# Editing a minibinder against a rosid WD40-repeat protein

The target is a rosid protein of the WD40-repeat-containing domain superfamily, possibly a single domain of it.

Target sequence: MRRGRDVLTQKDGRDPSHSGLKWSTKGKVENLAWDPHSEHSFVASLKDGTVKSFDIRAADLSPSFTFHANDGEVSSISYNIHAPNLLAMGSADESVKLWDLSNNQPSWIARHLPNAGIVFSVSFSADCPFLLDVGGSEGKLKVWDTLSDTGVSRRYGSNRP

Starting binder sequence: SIEFVEKFLKSMSPEEKELFKKAVSIANKLGIDDKEEALELFREVLKRQGIEDDPDMQEFLEAMAEIYLEFAKRKKRKKRKKKKKR

Co-folded model of the target and the binder:
Amino acid sequence: MRRGRDVLTQKDGRDPSHSGLKWSTKGKVENLAWDPHSEHSFVASLKDGTVKSFDIRAADLSPSFTFHANDGEVSSISYNIHAPNLLAMGSADESVKLWDLSNNQPSWIARHLPNAGIVFSVSFSADCPFLLDVGGSEGKLKVWDTLSDTGVSRRYGSNRP
Amino acid sequence: SIEFVEKFLKSMSPEEKELFKKAVSIANKLGIDDKEEALELFREVLKRQGIEDDPDMQEFLEAMAEIYLEFAKRKKRKKRKKKKKR
Repeated sequence: MRRGRDVLTQKDGRDPSHSGLKWSTKGKVENLAWDPHSEHSFVASLKDGTVKSFDIRAADLSPSFTFHANDGEVSSISYNIHAPNLLAMGSADESVKLWDLSNNQPSWIARHLPNAGIVFSVSFSADCPFLLDVGGSEGKLKVWDTLSDTGVSRRYGSNRP
Repeated sequence: SIEFVEKFLKSMSPEEKELFKKAVSIANKLGIDDKEEALELFREVLKRQGIEDDPDMQEFLEAMAEIYLEFAKRKKRKKRKKKKKR
């Protein structure tokens, strides 16, 4: 047995890596999250507000897509483990944005103001896939039912828990 | 040490080597220029693909993050010298 590393080798859909991992504050990358529907693909959000996607199987490791998601830092990202291509992201402007990453052509779905203050953390619930947990500077966990957004319900409404 | 890095590299499977080379390429495409950030990326890519992160692998990846940063610096210096000659 290799020394003490087994707890970090899980790859199931409840792995925190799908909810974005915070990186070094000195670096260019703010968050990195693996696509729960493509084990070889991930997105990285950069400090300038851009998001780049990579597929590690690709022969040319150019990003699968790049887009400008936010005018400033994206404080947190989370893939939806149930609905393919649905990505949530938090912002210091106190908003949460939802993006549809389908066909490597990211399109904006929604912007929501959860009344959580500066948003530090977003995470889709594993048990209730369209509920988004939002942590912010106000200190209390907020929950947003993303299916209440018409853009989400039109795209994913048949996937309701 | 360099001897450890060379020995460890020889012990890696072709799949491990290829995955590590891809992690380095991705680091370059992300513009990573910090040791800790490069190390985090190397670890994350390998871990996600099922490569065990034992102490010897940790030591190897840390040494490679140092080497990655040094090559990135040398590459910038060589470009500046070539540009001046033109």

All structures and binding outcomes described here come from computer prediction, not from measurement.

## The binder's helical face and its surroundings

What happens when the starting binder takes tyrosine in place of Lys22, tryptophan in place of Leu41, tyrosine in place of Glu44 and glutamate in place of Arg48? On the target, Lys22 hydrogen-bonds to the Ile56 backbone and touches Leu61, Leu41 meets Trp23, Glu44 touches Leu21 and hydrogen-bonds to Trp34, and Arg48 lies against Trp34.

Result: The variant is predicted to bind much more weakly and has no reliable placement. Added bulk or lost hydrogen bonds could be responsible, but no edit can be singled out. The starting design remains the parent sequence.

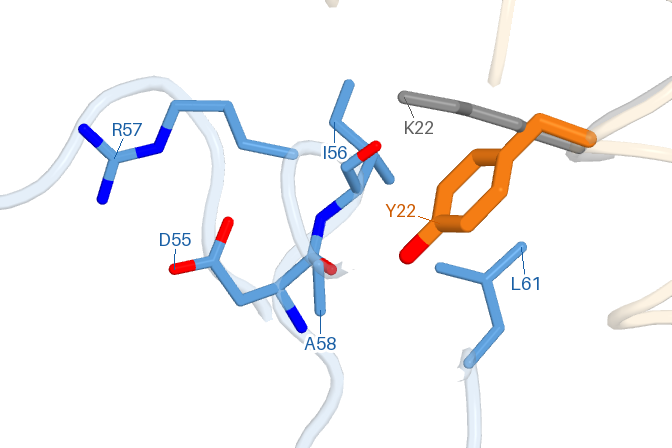
Tyrosine in place of binder Lys22, overlaid on the parent's pose near target Ile56, Ala58 and Leu61, with the old side chain gray, the new one orange and target residues blue. Each close-up shows one of several predicted models, with close polar atoms joined by dashes; the text counts only contacts that most of the models share.

What is the effect of arginine in place of binder Glu66, a helix 4 residue with no lasting target contact?

Result: This charge reversal is far inferior by the score, and the pose becomes uncertain. The contacts offer no explanation.

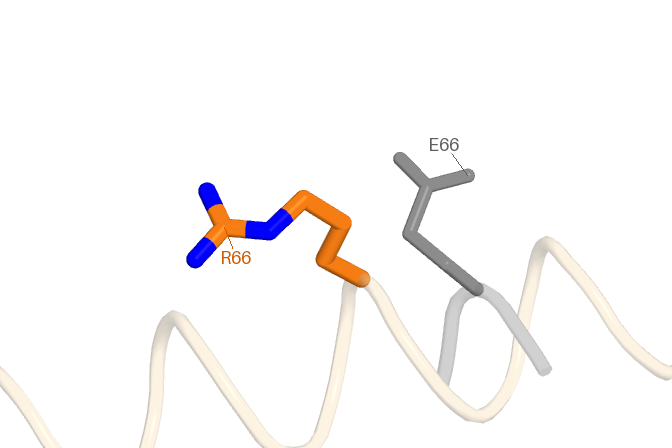
Arginine in place of binder Glu66, with no target residue close enough to draw.

How does leucine in place of binder Gln49 fare? This helix 3 glutamine hydrogen-bonds to target His40 and touches Ile56.

Result: The variant is predicted to bind more weakly, with no dependable pose. Leucine is similar in size but lacks the amide, so losing the bond to histidine is a likely cause.

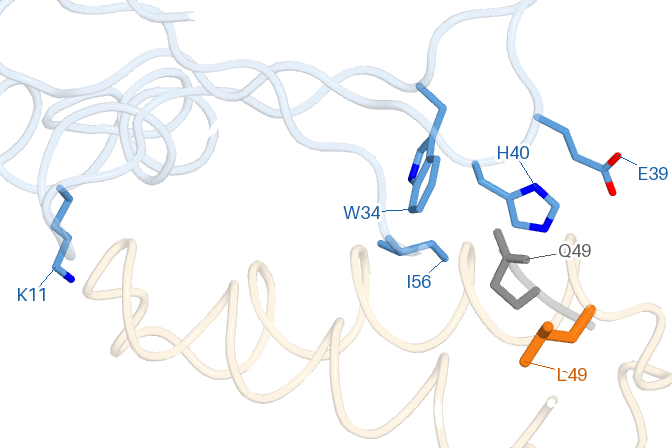
Leucine in place of binder Gln49, near target Trp34, His40 and Ile56.

What follows from arginine in place of binder Leu30? From helix 2, the leucine rests against target Val29, Ala44, Lys52 and Phe54.

Result: Predicted binding is much weaker, and the model cannot settle on a pose. A long, charged side chain probably suits this mostly nonpolar patch poorly, especially beside the target's positive Lys52.

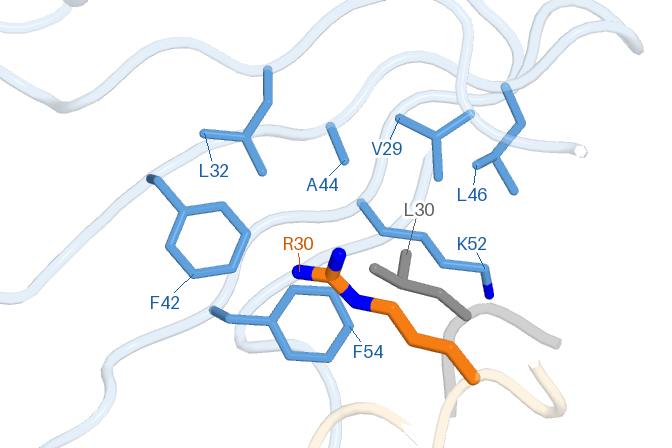
Arginine in place of binder Leu30, overlaid on the parent's pose near target Val29, Ala44, Lys52 and Phe54.

How does the binder respond to tryptophan in place of Lys22, tyrosine in place of Glu44, isoleucine in place of Lys47 and threonine in place of Gln49? Lys22, Glu44 and Gln49 hydrogen-bond to target Ile56, Trp34 and His40 respectively, while Lys47 has no regular partner.

Result: By the score, the variant is far inferior, and its placement is unreliable. Disturbing several polar contacts together may be the reason, though their shares cannot be separated.

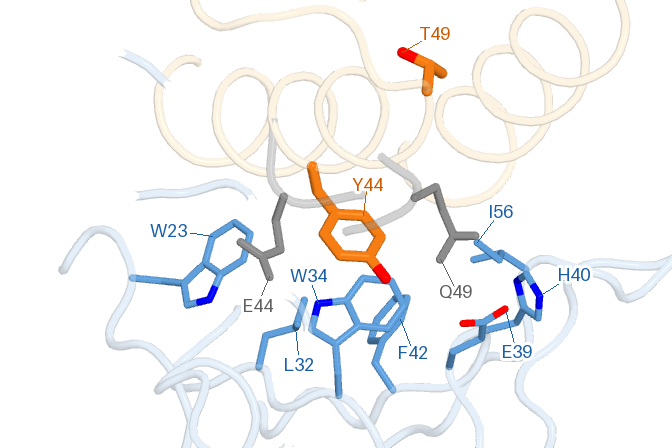
Tyrosine in place of binder Glu44 and threonine in place of Gln49, overlaid on the parent's pose near target Trp34, His40 and Ile56.

What comes of aspartate in place of binder Gly31 and isoleucine in place of Arg48? The loop glycine only grazes target Lys28, and the arginine leans on target Trp34.

Result: The variant is predicted to bind much more weakly, without a clear pose. The loop may need glycine's flexibility, or branched isoleucine may fit poorly beside the tryptophan.

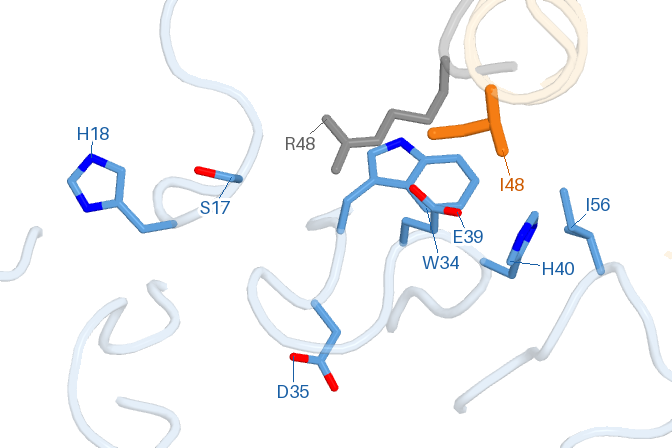
Isoleucine in place of binder Arg48, near target Trp34, Glu39 and His40.

What about phenylalanine in place of binder Leu30, together with tryptophan in place of Pro55? Leu30 occupies the patch around target Val29 and Phe54, while Pro55 in helix 4 has no stable target contact.

Result: The pair is far inferior by the score and yields no trustworthy pose. The ring might crowd the patch, or removing proline might alter the start of helix 4.

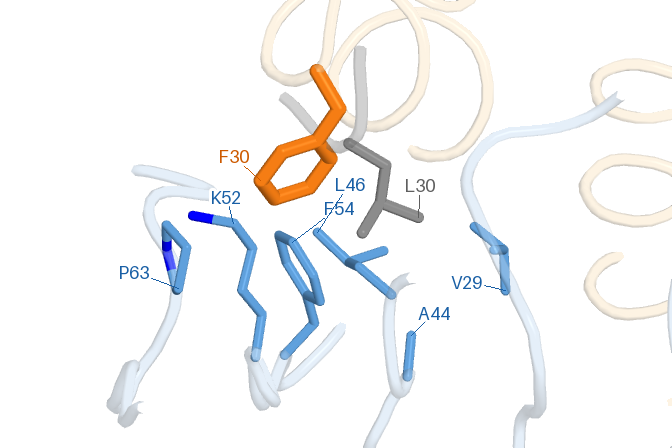
Phenylalanine in place of binder Leu30, overlaid on the parent's pose near target Val29, Lys52 and Phe54.

What does alanine in place of binder Val45 do? This helix 3 valine just brushes target Trp34.

Result: Much weaker binding is predicted, and the pose is uncertain. So light a contact hardly explains this, although valine may fill space that supports neighbouring residues. The parent sequence is still the starting design.

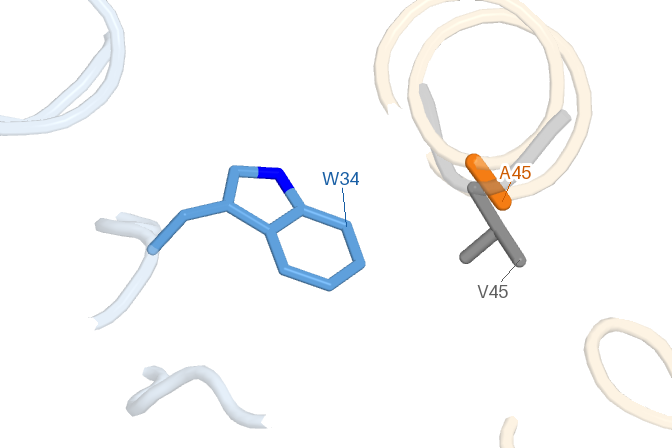
Alanine in place of binder Val45, overlaid on the parent's pose beside target Trp34.

## Around the target's Ile56 loop and Trp34

How does arginine in place of binder Lys22 compare? The helix 2 lysine hydrogen-bonds to the backbone of target Ile56 and lies along Leu61.

Result: The variant is predicted to bind more tightly and becomes the parent sequence. Arginine keeps those contacts and also bonds to the target's Ala58 backbone, probably because its broad guanidinium group can bridge neighbouring carbonyls. Elsewhere, binder Ile26 gains contact with target Ile56 and Leu61, and binder Arg48 bonds to the target's Glu39 backbone.

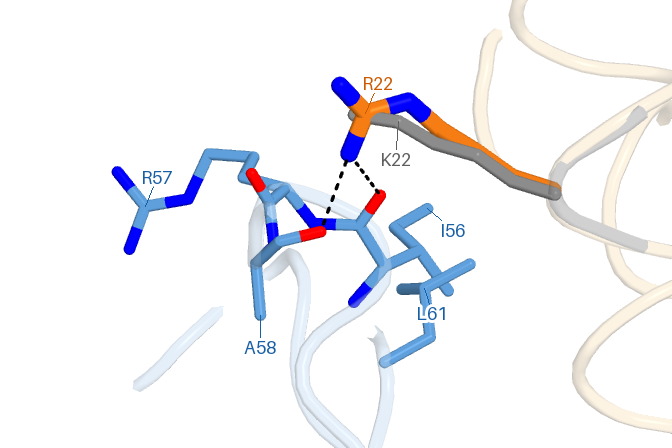
Arginine in place of binder Lys22, near target Ile56, Arg57, Ala58 and Leu61.

What happens with valine in place of binder Ser25 and glutamine in place of Arg48? The serine scarcely reaches target Leu61, while the arginine touches target Trp34 and Glu39 and bonds to the latter's backbone.

Result: This variant is superior by the score, and both edits enter the parent sequence. Val25 now sits against target Leu61, a plausible nonpolar gain. Gln48 keeps the Trp34 contact, binder Gln49 takes over the bond to Glu39, and binder Val45 loses contact with target Ile56. Neither edit can be credited alone.

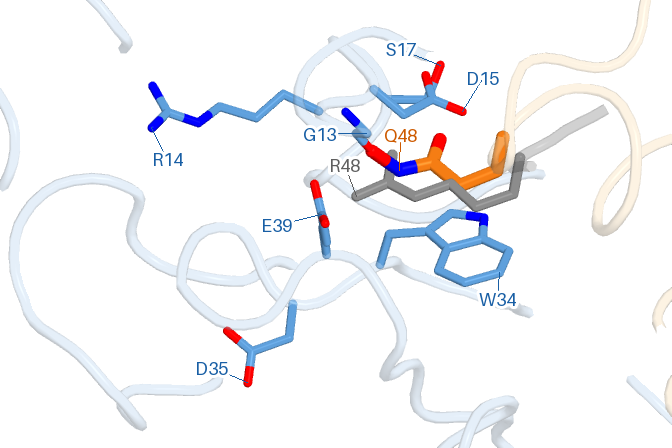
Glutamine in place of binder Arg48, near target Trp34, Asp35 and Glu39.

What is the effect of histidine in place of binder Glu44? The helix 3 glutamate touches target Leu21 and Trp34 and hydrogen-bonds to the latter.

Result: The variant is predicted to bind much more weakly, with no settled pose. Glutamate's flexible carboxylate probably accepts the tryptophan's hydrogen bond in a way that a ring cannot, which also fits the variants carrying tyrosine here.

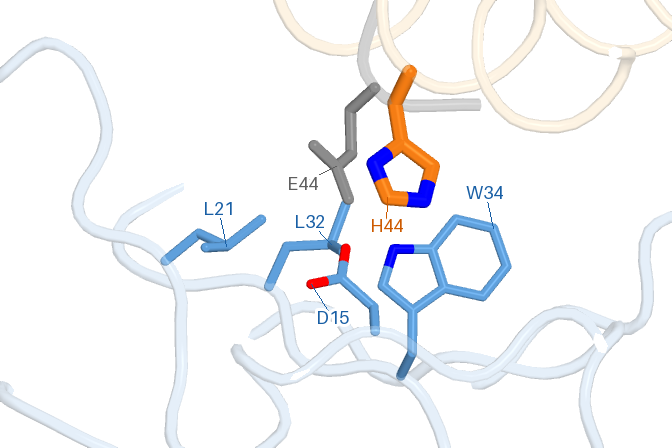
Histidine in place of binder Glu44, overlaid on the parent's pose near target Leu21, Leu32 and Trp34.

How does the binder fare with leucine in place of Arg22, lysine in place of Glu37, methionine in place of Glu40 and glutamine in place of Asp54? On the target, Arg22 bonds to the Ile56 and Ala58 backbone, Glu37 bonds to the Lys28 and Val29 backbone, and Glu40 touches Trp23. Asp54 has no persistent contact in this parent.

Result: The combination is far inferior by the score and cannot be placed with confidence. Leucine cannot donate arginine's hydrogen bonds, and lysine cannot accept glutamate's, so either loss could contribute.

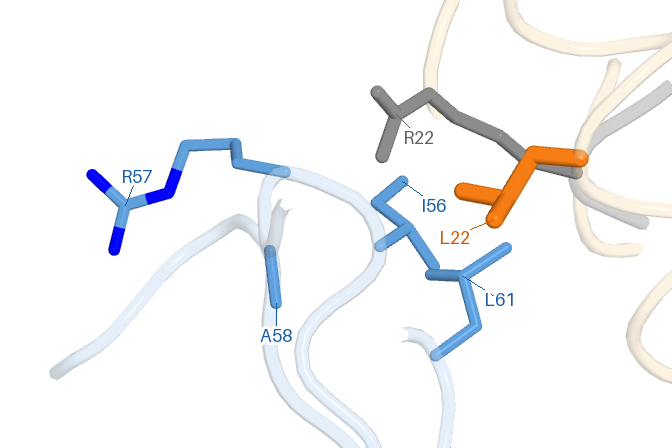
Leucine in place of binder Arg22, overlaid on the parent's pose near target Ile56, Ala58 and Leu61.

What follows from valine in place of binder Leu30 and proline in place of Glu52? Leu30 here rests on target Phe54, and Glu52 lies in a loop without a regular target partner.

Result: Binding is predicted to be much weaker, and the pose is doubtful. Valine may be too short to reach the ring, or proline may distort the loop.

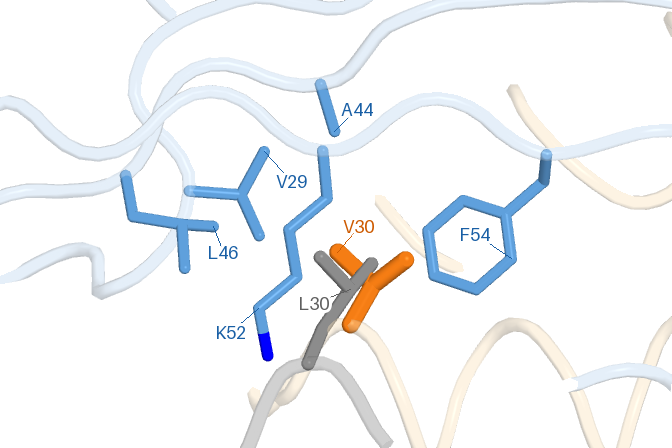
Valine in place of binder Leu30, near target Val29, Lys52 and Phe54.

## The target's aromatic surface and the binder's outer positions

What happens when the binder takes phenylalanine in place of Leu41, valine in place of Ile51, lysine in place of Glu52 and lysine in place of Glu59? Only Leu41, in helix 3, has a consistent target contact, with Trp23.

Result: The variant is predicted to bind more tightly, and all four edits pass into the parent sequence. Phe41 reaches target Trp23, Leu32 and Phe42, while the other new residues make no lasting contact. Binder Leu19, Arg22 and Val45 gain contact with target Ile56, whereas Ile26 loses target Phe42 and Glu37 loses its packing against target Val29. Fuller coverage by the ring is a plausible reason, though no variant isolates it.

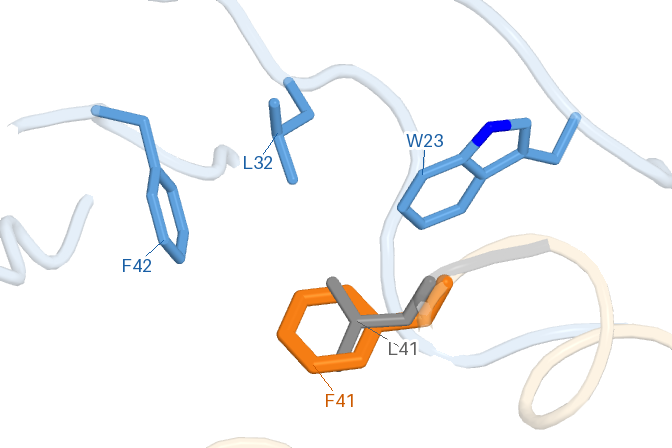
Phenylalanine in place of binder Leu41, near target Trp23, Leu32 and Phe42.

How does tyrosine in place of binder Ile26 compare? From helix 2, isoleucine nestles against target Phe54, Ile56 and Leu61.

Result: The variant is far inferior by the score. Tyrosine keeps those partners and adds target Phe42, so the contacts alone do not explain the drop. Its larger ring may strain the fit, or its hydroxyl may be buried without a partner.

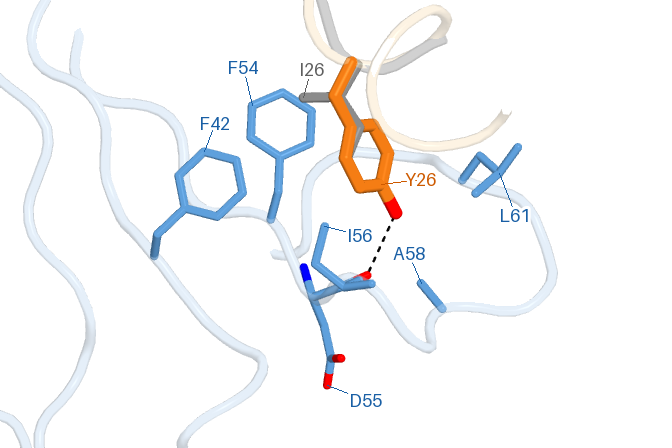
Tyrosine in place of binder Ile26, near target Phe42, Phe54, Ile56 and Leu61.

What does arginine in place of binder Glu6 do? This helix 1 residue has no sustained contact with the target.

Result: Predicted binding is essentially unchanged, and the edit is not kept. Arginine finds no steady partner either, which suggests that charge matters little here.

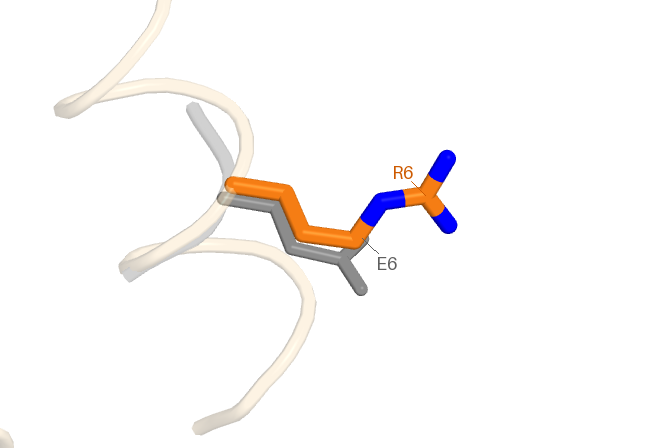
Arginine in place of binder Glu6, with no target residue close enough to draw.

What comes of aspartate in place of binder Arg22 and tryptophan in place of Gln48? Arg22 bonds to the backbone of target Ile56 and Ala58 and touches Leu61, while Gln48 lies against target Trp34.

Result: The variant is predicted to bind much more weakly and lacks a convincing pose. Short, negative aspartate is a poor partner for backbone carbonyls, and tryptophan may crowd position 48. Either could be responsible.

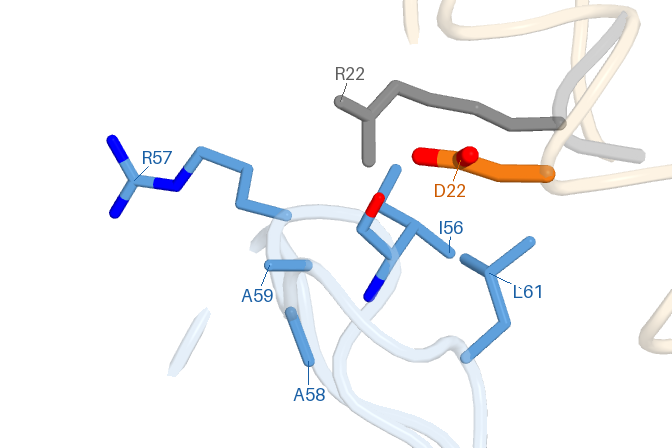
Aspartate in place of binder Arg22, near target Ile56, Ala58 and Leu61.

How does the binder respond to glutamine in place of Leu19, phenylalanine in place of Ile26, tryptophan in place of Leu30 and tryptophan in place of Gly31? On the target, Leu19 touches Ile56, Ile26 meets Phe54, Ile56 and Leu61, Leu30 meets Val29 and Phe54, and Gly31 skims Lys28.

Result: By the score, the variant is far inferior, with no reliable placement, and the parent sequence stands. The new rings may overfill a closely fitted surface, but no single edit can be blamed.

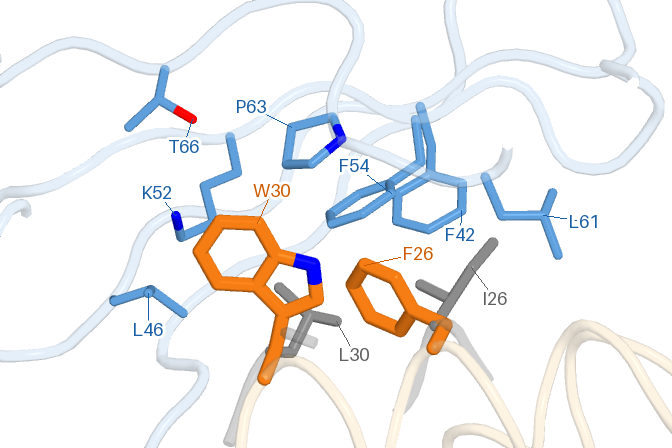
Tryptophan in place of binder Leu30 and phenylalanine in place of Ile26, overlaid on the parent's pose near target Phe42, Phe54 and Leu61.

## What this target wants from a binder

The best design carries Arg22, Val25, Phe41, Gln48, Val51, Lys52 and Lys59. It has a confidently modelled interface and is predicted to bind much more tightly than the starting design.

Final binder sequence: SIEFVEKFLKSMSPEEKELFKRAVVIANKLGIDDKEEALEFFREVLKQQGVKDDPDMQKFLEAMAEIYLEFAKRKKRKKRKKKKKR

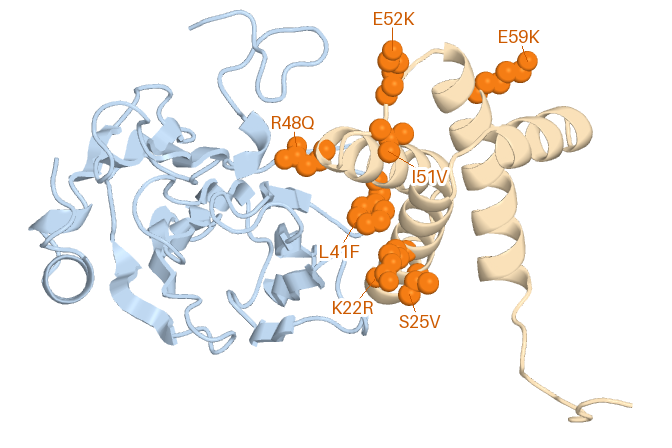
The whole final complex, with the target pale blue, the binder pale orange and side chains that differ from the start as orange spheres.

On binder helix 2, the predictions favor medium-sized aliphatic side chains at positions 19, 25, 26 and 30, covering target Val29, Phe54, Ile56 and Leu61. Position 22 does best with arginine, which donates hydrogen bonds to the target's loop backbone.

On binder helix 3, they favor phenylalanine at 41 against target Trp23, Leu32 and Phe42, and valine at 45 against Trp34 and Ile56. Polar side chains surround these: glutamate at 37 for the target's Lys28 and Val29 backbone, glutamate at 44 and glutamine at 48 for Trp34, and glutamine at 49 for His40. Support for Val25, Phe41, Gln48 and Glu37 comes only from combined edits, and Leu19 is likewise untested alone.

The predictions argue against arginine at binder position 30, tyrosine at 26, alanine at 45, and replacing the hydrogen-bonding side chains at 44 and 49. Extra contacts do not guarantee a better fit, and positions without target contacts need care, since the same charge reversal is neutral at Glu6 and costly at Glu66.